The target was a NifU N-terminal domain-containing protein of the NIF system for FeS cluster assembly, from unclassified Bacteroides.

Target sequence: MVTIRKILKDCGYSDKAIAYYINRVNVGVIDKPTIQHAITGPCGDTIEYYFIIESNVIREVKFLAIGCPGIYSSGSALTTMILGKTPEQAIRLHVEDIVDFLEGVPEMKMECVVLAKKGMDEALVNL

Starting minibinder: SRDFEEEFQRLGMDPAKLRRLKRLIREHGASSAEQERLFKKVVDQGGLENLKKMIDMGVIDNLDIIEALIERFNQ

Co-folded model of the target and the binder:
């Protein structure tokens, strides 16, 4: 029986990355965000972050994406990791931390992880 | 539009052409119904391998469309 989970396992995604992708974890918008910022990569993948930042703490974060499972999974992972942190703590995260959180990503999808991190850093630097 | 559909029909499934197709869909704003119709043609022609490539390259990212296409293999 063909399933989306089987297809994505065959592409090299971890079970954790697949679950985040399928469940659209933290995908959405925030009305009247403190920060709204989008980045588009060379492959055409796009990720757009929405933040509520209060007293130097990330109180809420959501994102929209267009593209591959890698950009969705990376956005879900990163937004989960940074909730409740300061912008400075979030910026200090490395791409490798996101990969470890997802329990691996396909090598060909490392550019998605990089794009997700870069978009977040750009958003938070503009405070 | 006619230009978008013609380009979609001509594209192979190599990564460079898939990136081009993804860009064309975004630029022309094809409806979900139009996208599903066109993706069904590609899946009917190339089977599961084409579906897998389109998902992995981000040509399709609508989960409802993906599930509808998967159902064609489980019928």
């Amino acid at each position: 029986m063909v399933t989306i989970r089987k297809i994505l396992k065959d592409c090299g995604y971890s079970d954790k990355a697949i679950a985040y992708y399928i469940n659209r974890v933290n995908v959405g918008v925030i009305d009247k965000p403190t920060i709204q910022h989008a980045i588009t990569g060379p492959c055409g993948d796009t990720i757009e972050y929405y933040f509520i930042i209060e007293s130097n703490v990330i109180r809420e974060v959501k994102f929209l994406a267009i593209g591959c499972p890698g950009i969705y999974s990376s956005g879900s992972a990163l937004t989960t990791m940074i909730l409740g942190k300061t912008p400075e703590q979030a910026i200090r995260l490395h791409v490798e931390d996101i990969v470890d959180f997802l329990e691996g990503v396909p090598e060909m999808k490392m550019e998605c992880v990089v794009l997700a991190k870069k978009g977040m850093d750009e958003a938070l630097v503009n405070l | 539009s006619r230009d978008f559909e013609e380009e979609f029909q001509r594209l192979g499934m190599d990564p460079a052409k898939l990136r081009r197709l993804k860009r064309l869909i975004r630029e022309h704003g094809a409806s979900s119904a139009e996208q599903e119709r066109l993706f069904k043609k590609v899946v009917d022609q190339g089977g599961l391998e084409n579906l897998k490539k389109m998902i992995d390259m981000g040509v399709i990212d609508n989960l409802d469309i993906i599930e509808a296409l998967i159902e064609r293999f489980n019928q």

All structures and outcomes here were computed, and none was measured in a lab.

## Candidate 1

The binder's first replacements were K to A at position 17, which had no steady target contact, and L to Y at position 48, which lay against target V2 and I7. Predicted engagement intensified, and this became the running best. Y48 kept both contacts and added a hydrogen bond to target D10. Tyrosine's pairing of a greasy ring with a hydroxyl probably suited that spot, though A17 may have contributed without touching the target.

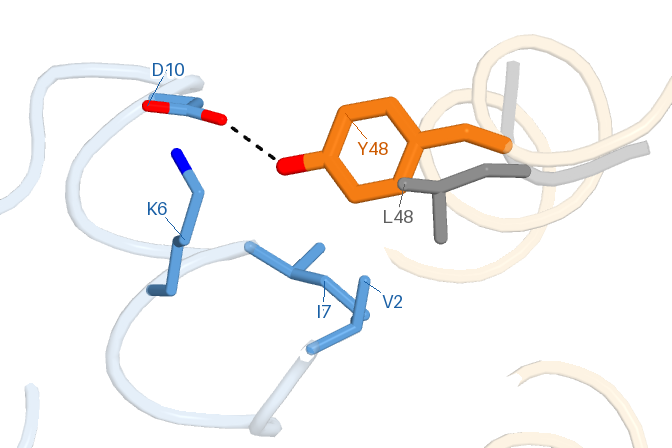
L to Y at position 48 beside target V2, I7 and D10, with the old side chain gray, the new one orange and target residues blue. Here and below, any dashes link polar atoms that lie close in one sampled model; only those that persist from model to model count as bonds in the text.

## Candidate 2

Next came K to R at position 52 and I to R at position 55. Both old residues rested on target I7, and K52 also on C11. Binding was expected to fall far below the running best. The model could not place the variant reliably, perhaps because a charged arginine at 55 fitted this hydrophobic patch poorly.

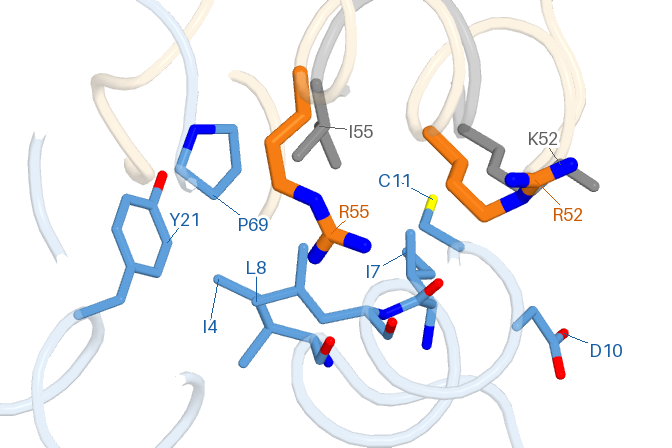
Arginines at 52 and 55, laid onto the earlier pose near target I7, D10 and C11.

## Candidate 3

In helix 5, R to Y at position 72 joined F to L at position 73. Only F73 had a steady partner, target V2. The pair likely made a tighter binder and was carried forward into the running best. L73 still met V2, and the binder's Y72 had no steady contact, so the contacts left the gain unexplained.

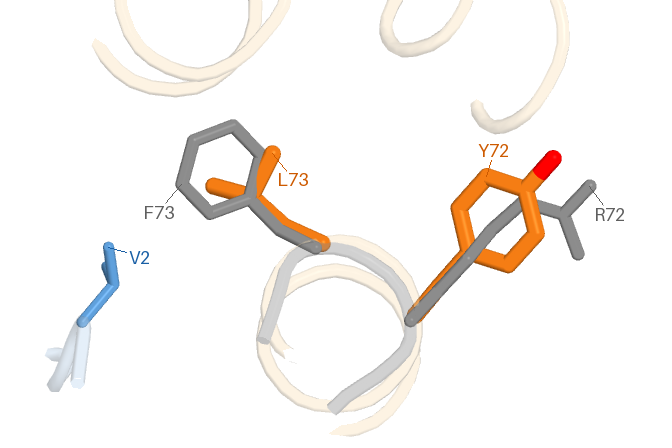
R to Y at position 72 and F to L at position 73, with target V2.

## Candidate 4

R to A at position 19, by now without a steady contact, accompanied L to Y at position 73, on target V2. The variant was a weaker predicted binder than the running best. A19 grazed target C43, Y73 stayed on V2, and binder K22 lost its hydrogen bond to the C43 backbone. Position 73 may have suited leucine better than a ring.

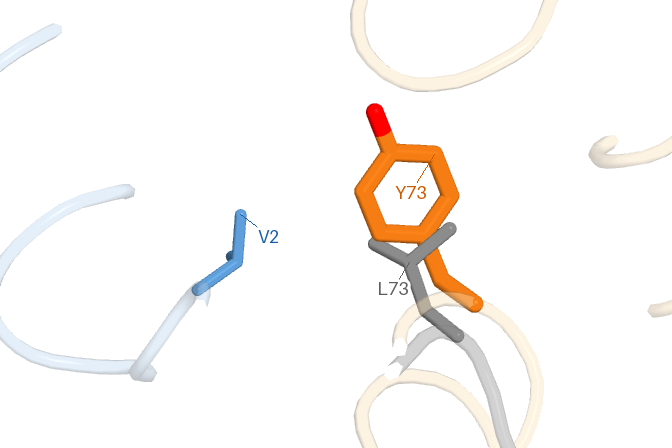
L to Y at position 73 beside target V2.

## Candidate 5

Y to L at position 48, on target V2, I7 and D10, came with D to F at position 61. This loop aspartate had hydrogen-bonded to target R24, G67 and Y72. The model suggested a looser hold than the running best's. L48 lost the D10 bond, and F61 traded its polar contacts for packing on target I66. Either loss could have mattered, despite a new salt bridge from binder K52 to D10.

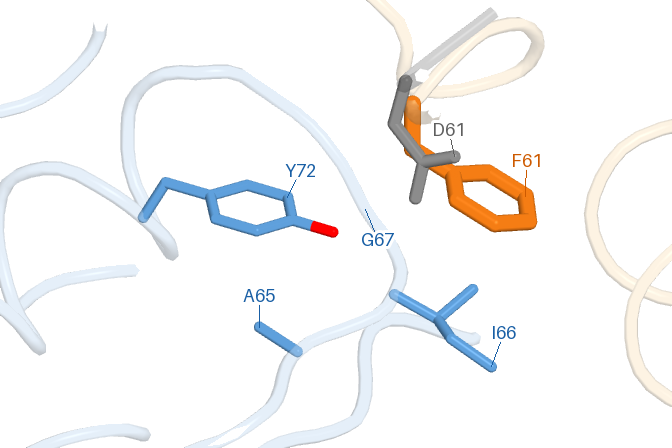
D to F at position 61 near target I66, G67 and Y72.

## Candidate 6

D to V at position 61, the hydrogen-bonding loop residue, was paired with L to E at position 63, which leaned on target Y21, I22 and R24. The computed verdict was binding much like the running best's, so neither was kept. V61 nestled against target I66 and G67, while E63 formed a salt bridge with R24. These contacts may have offset the lost ones.

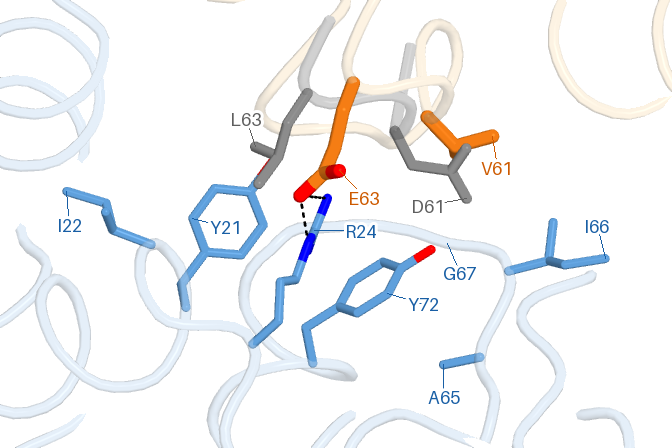
D to V at position 61 and L to E at position 63, near target R24, I66 and G67.

## Candidate 7

Helix 4 received L to Y at position 51, against target I7, and M to V at position 57, which only brushed target C68 and K109. Modelled engagement waned. Y51 stayed on I7 and V57 remained peripheral, but binder L63 left target I22. A bulky ring at 51 may have nudged the neighboring helix.

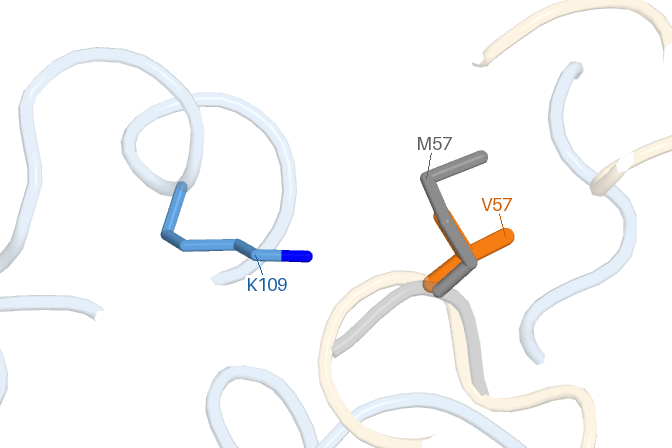
M to V at position 57 near target K109.

## Candidate 8

The replacements were I to M at position 66, on target I4, and I to V at position 70, which spanned target V2, T3, I4 and I7. Binding was expected to stay about level, and the running best stood. M66 kept I4, while the shorter V70 reached only V2 and T3. Binder E67 moved onto I4, possibly compensating. Binder K22 and D61 lost hydrogen bonds to target C43 and Y72 respectively, without evident cost.

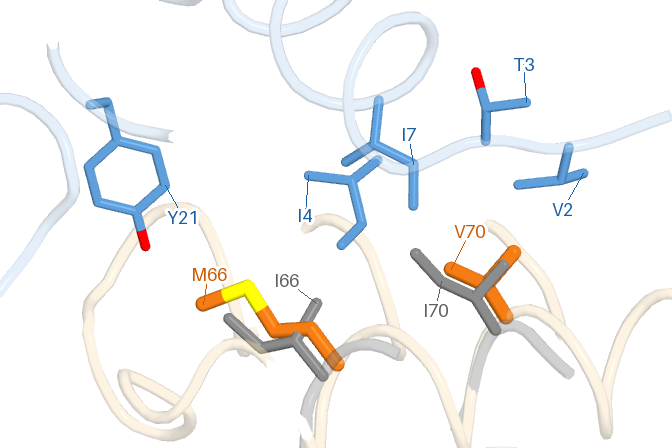
I to M at position 66 and I to V at position 70, with target V2, T3, I4 and I7.

## Candidate 9

L to F at position 51 and I to K at position 70 changed two residues that shared target I7. They likely made a far looser binder than the running best. F51 held I7, but K70 let go of I4 and I7. Valine had lost those contacts harmlessly, so lysine's charge or the ring at 51 seemed a likelier cause.

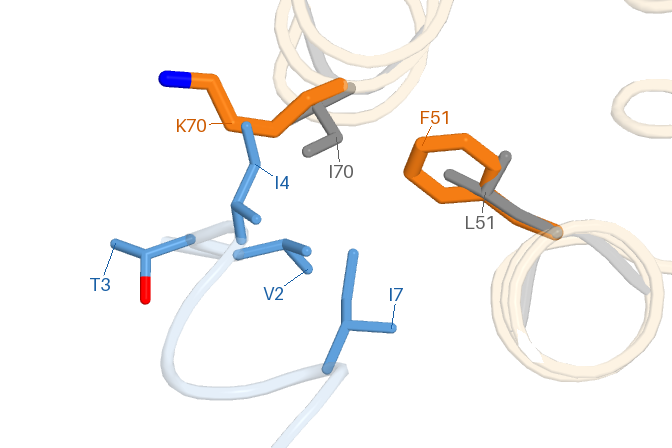
L to F at position 51 and I to K at position 70, with target V2, I4 and I7.

## Candidate 10

G to S at position 58 altered a loop residue skimming target G67 and C68, while N to F at position 74 altered one that touched target M1 and hydrogen-bonded to the V2 backbone. This was a much weaker predicted binder. S58 pressed against G67 and C68, and binder D61 lost its bonds to target G67 and Y72. F74 kept only packing on V2. Loop crowding and the missing V2 bond were both plausible causes.

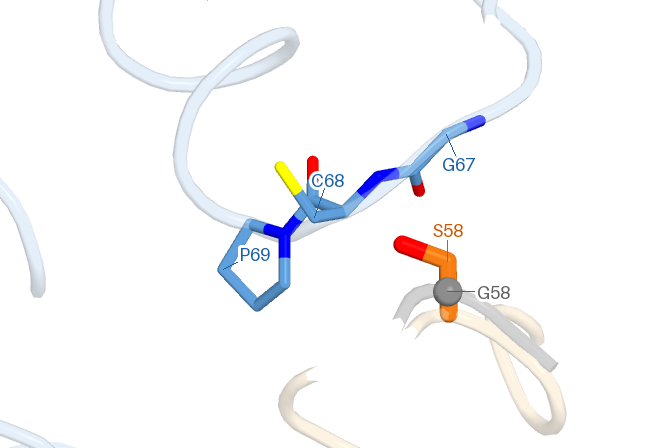
G to S at position 58 beside target G67, C68 and P69.

## Candidate 11

R to L at position 26 came with M to E at position 57. The old residues made only glancing contact, R26 with target G44 and I66, and M57 with target C68 and K109. The variant was predicted to bind about as well as the running best, which stayed. L26 had no steady contact and E57 remained marginal, suggesting that neither position carried much load.

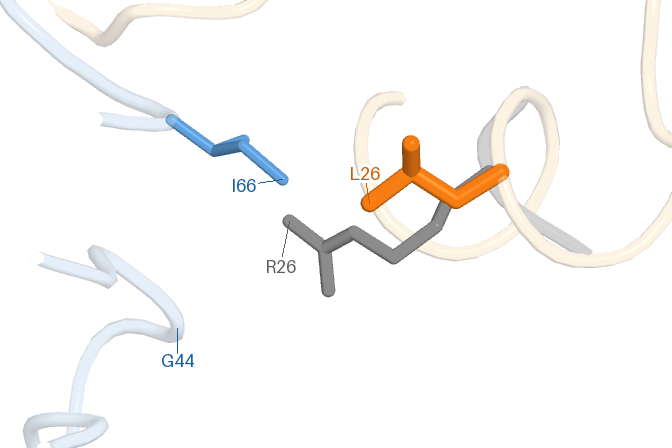
R to L at position 26 near target G44 and I66.

## Candidate 12

L to F at position 51, on target I7, returned with D to N at position 61, the partner of target R24, G67 and Y72. The prediction was looser binding. F51 stayed on I7, but N61 kept only its backbone bond to R24. The neutral amide may have been a poor stand-in for aspartate, though the ring at 51 was again a suspect.

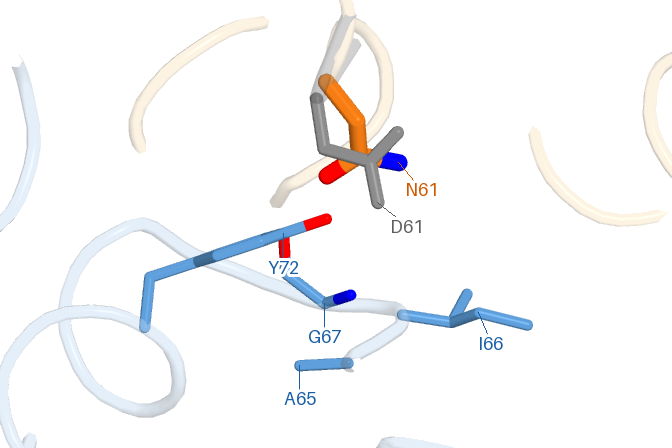
D to N at position 61 near target G67 and Y72.

## Candidate 13

D to Q at position 61 lengthened that same loop residue, and I to M at position 70 changed the side chain covering target V2, T3, I4 and I7. Predicted engagement dropped sharply. M70 kept every partner, while Q61 retained target R24 and G67, gained I66 and lost Y72. Other candidates had tolerated losing Y72, so the contacts did not explain so large a fall.

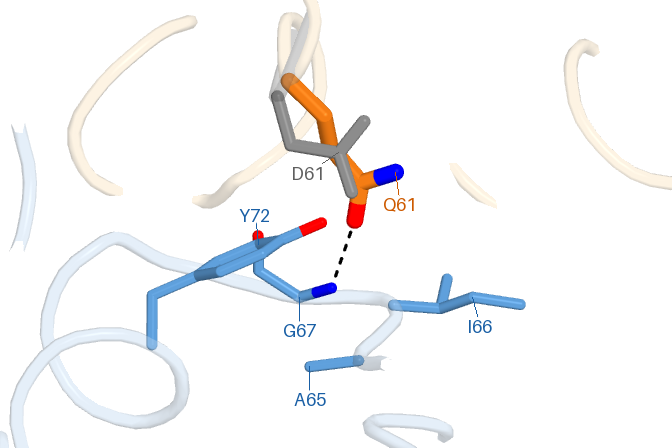
D to Q at position 61 near target I66, G67 and Y72.

## Candidate 14

K to L at position 22 accompanied L to M at position 73, on target V2. K22 had a salt bridge with target D45 and a hydrogen bond to the C43 backbone. Binding was expected to decrease relative to the running best. M73 stayed on V2, but L22 had no steady contact, making the lost charge pair a likely factor.

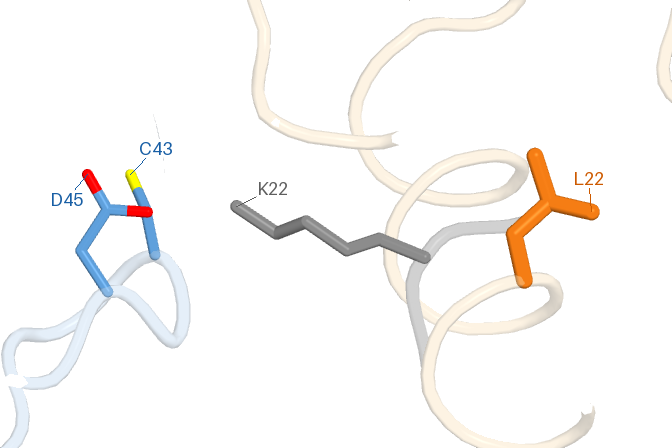
K to L at position 22 near target C43 and D45.

## Candidate 15

I to K at position 66 and L to D at position 73 changed the residues on target I4 and V2, respectively. The result was likely a far looser binder. K66 left I4 to hydrogen-bond with target Y21, D73 hardly reached V2, and binder D61 and L63 shed contacts. Charged groups probably made poor cover for these hydrophobic target side chains.

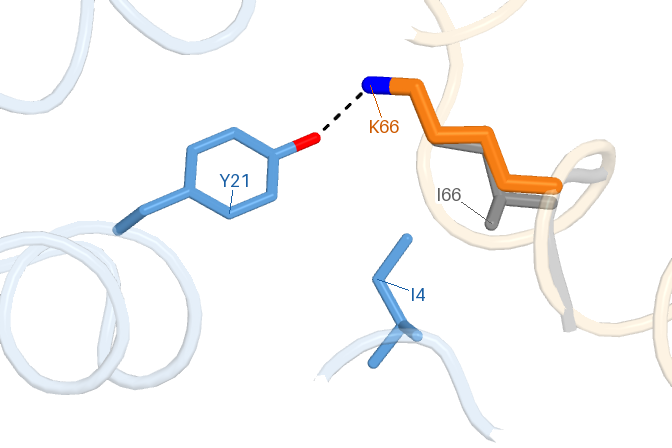
I to K at position 66 near target I4 and Y21.

## Candidate 16

K to V at position 22, the partner of target C43 and D45, joined G to T at position 58, just touching target G67 and C68. The variant was a much weaker predicted binder. V22 made no steady contact, T58 sat against G67, and binder D61 lost its G67 bond. As with serine, a side chain at 58 may have crowded the loop, here on top of a lost salt bridge.

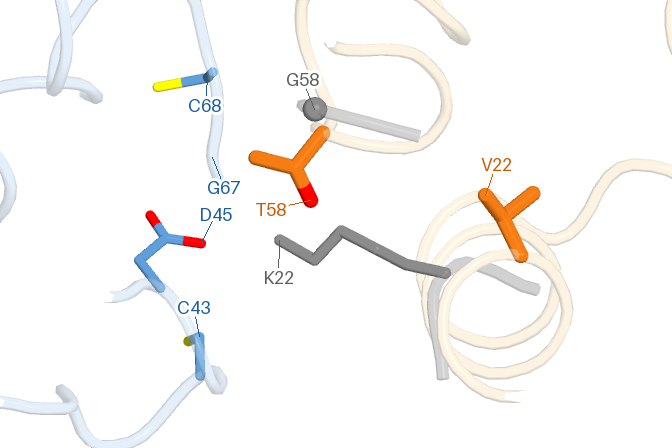
K to V at position 22 and G to T at position 58, with target C43, D45, G67 and C68.

## What this target wants

The best design overall was candidate 3, carrying A17, Y48, Y72 and L73, with a confidently modelled interface and better predicted binding than the start.

Final sequence: SRDFEEEFQRLGMDPAALRRLKRLIREHGASSAEQERLFKKVVDQGGYENLKKMIDMGVIDNLDIIEALIEYLNQ

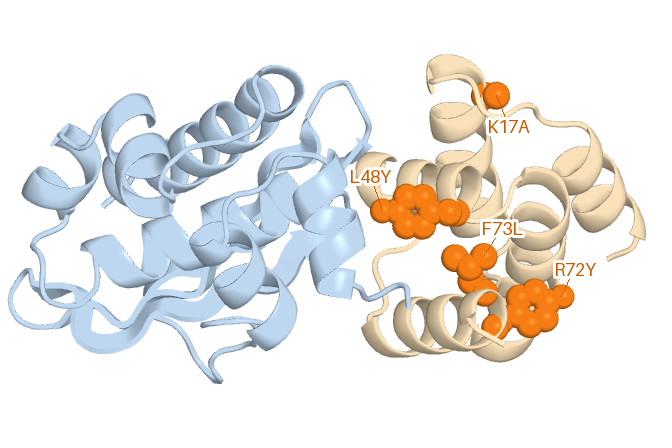
The final complex, target pale blue and binder pale orange, with side chains that differ from the start as orange spheres.

Because replacements came in pairs, single-position preferences remained inferences. The predictions favored hydrophobic cover for target V2, I4 and I7, supplied by binder L51, I55, I66, I70 and L73, plus Y48, which also bonded to target D10. Binder K52 and D56 extended the interface to target C11, with D56 pairing with K109.

Around that core, they favored binder K22 opposite target D45, N74 on the target V2 backbone, and glycine at 58. Binder D61 and L63 served the target's R24 region, although valine and glutamate together did about as well. Binder positions 26 and 57 looked more forgiving.

The predictions argued against charges at binder positions 55, 66, 70 and 73, aromatic rings at 51, hydrophobic replacements at 22, and even small side chains at 58.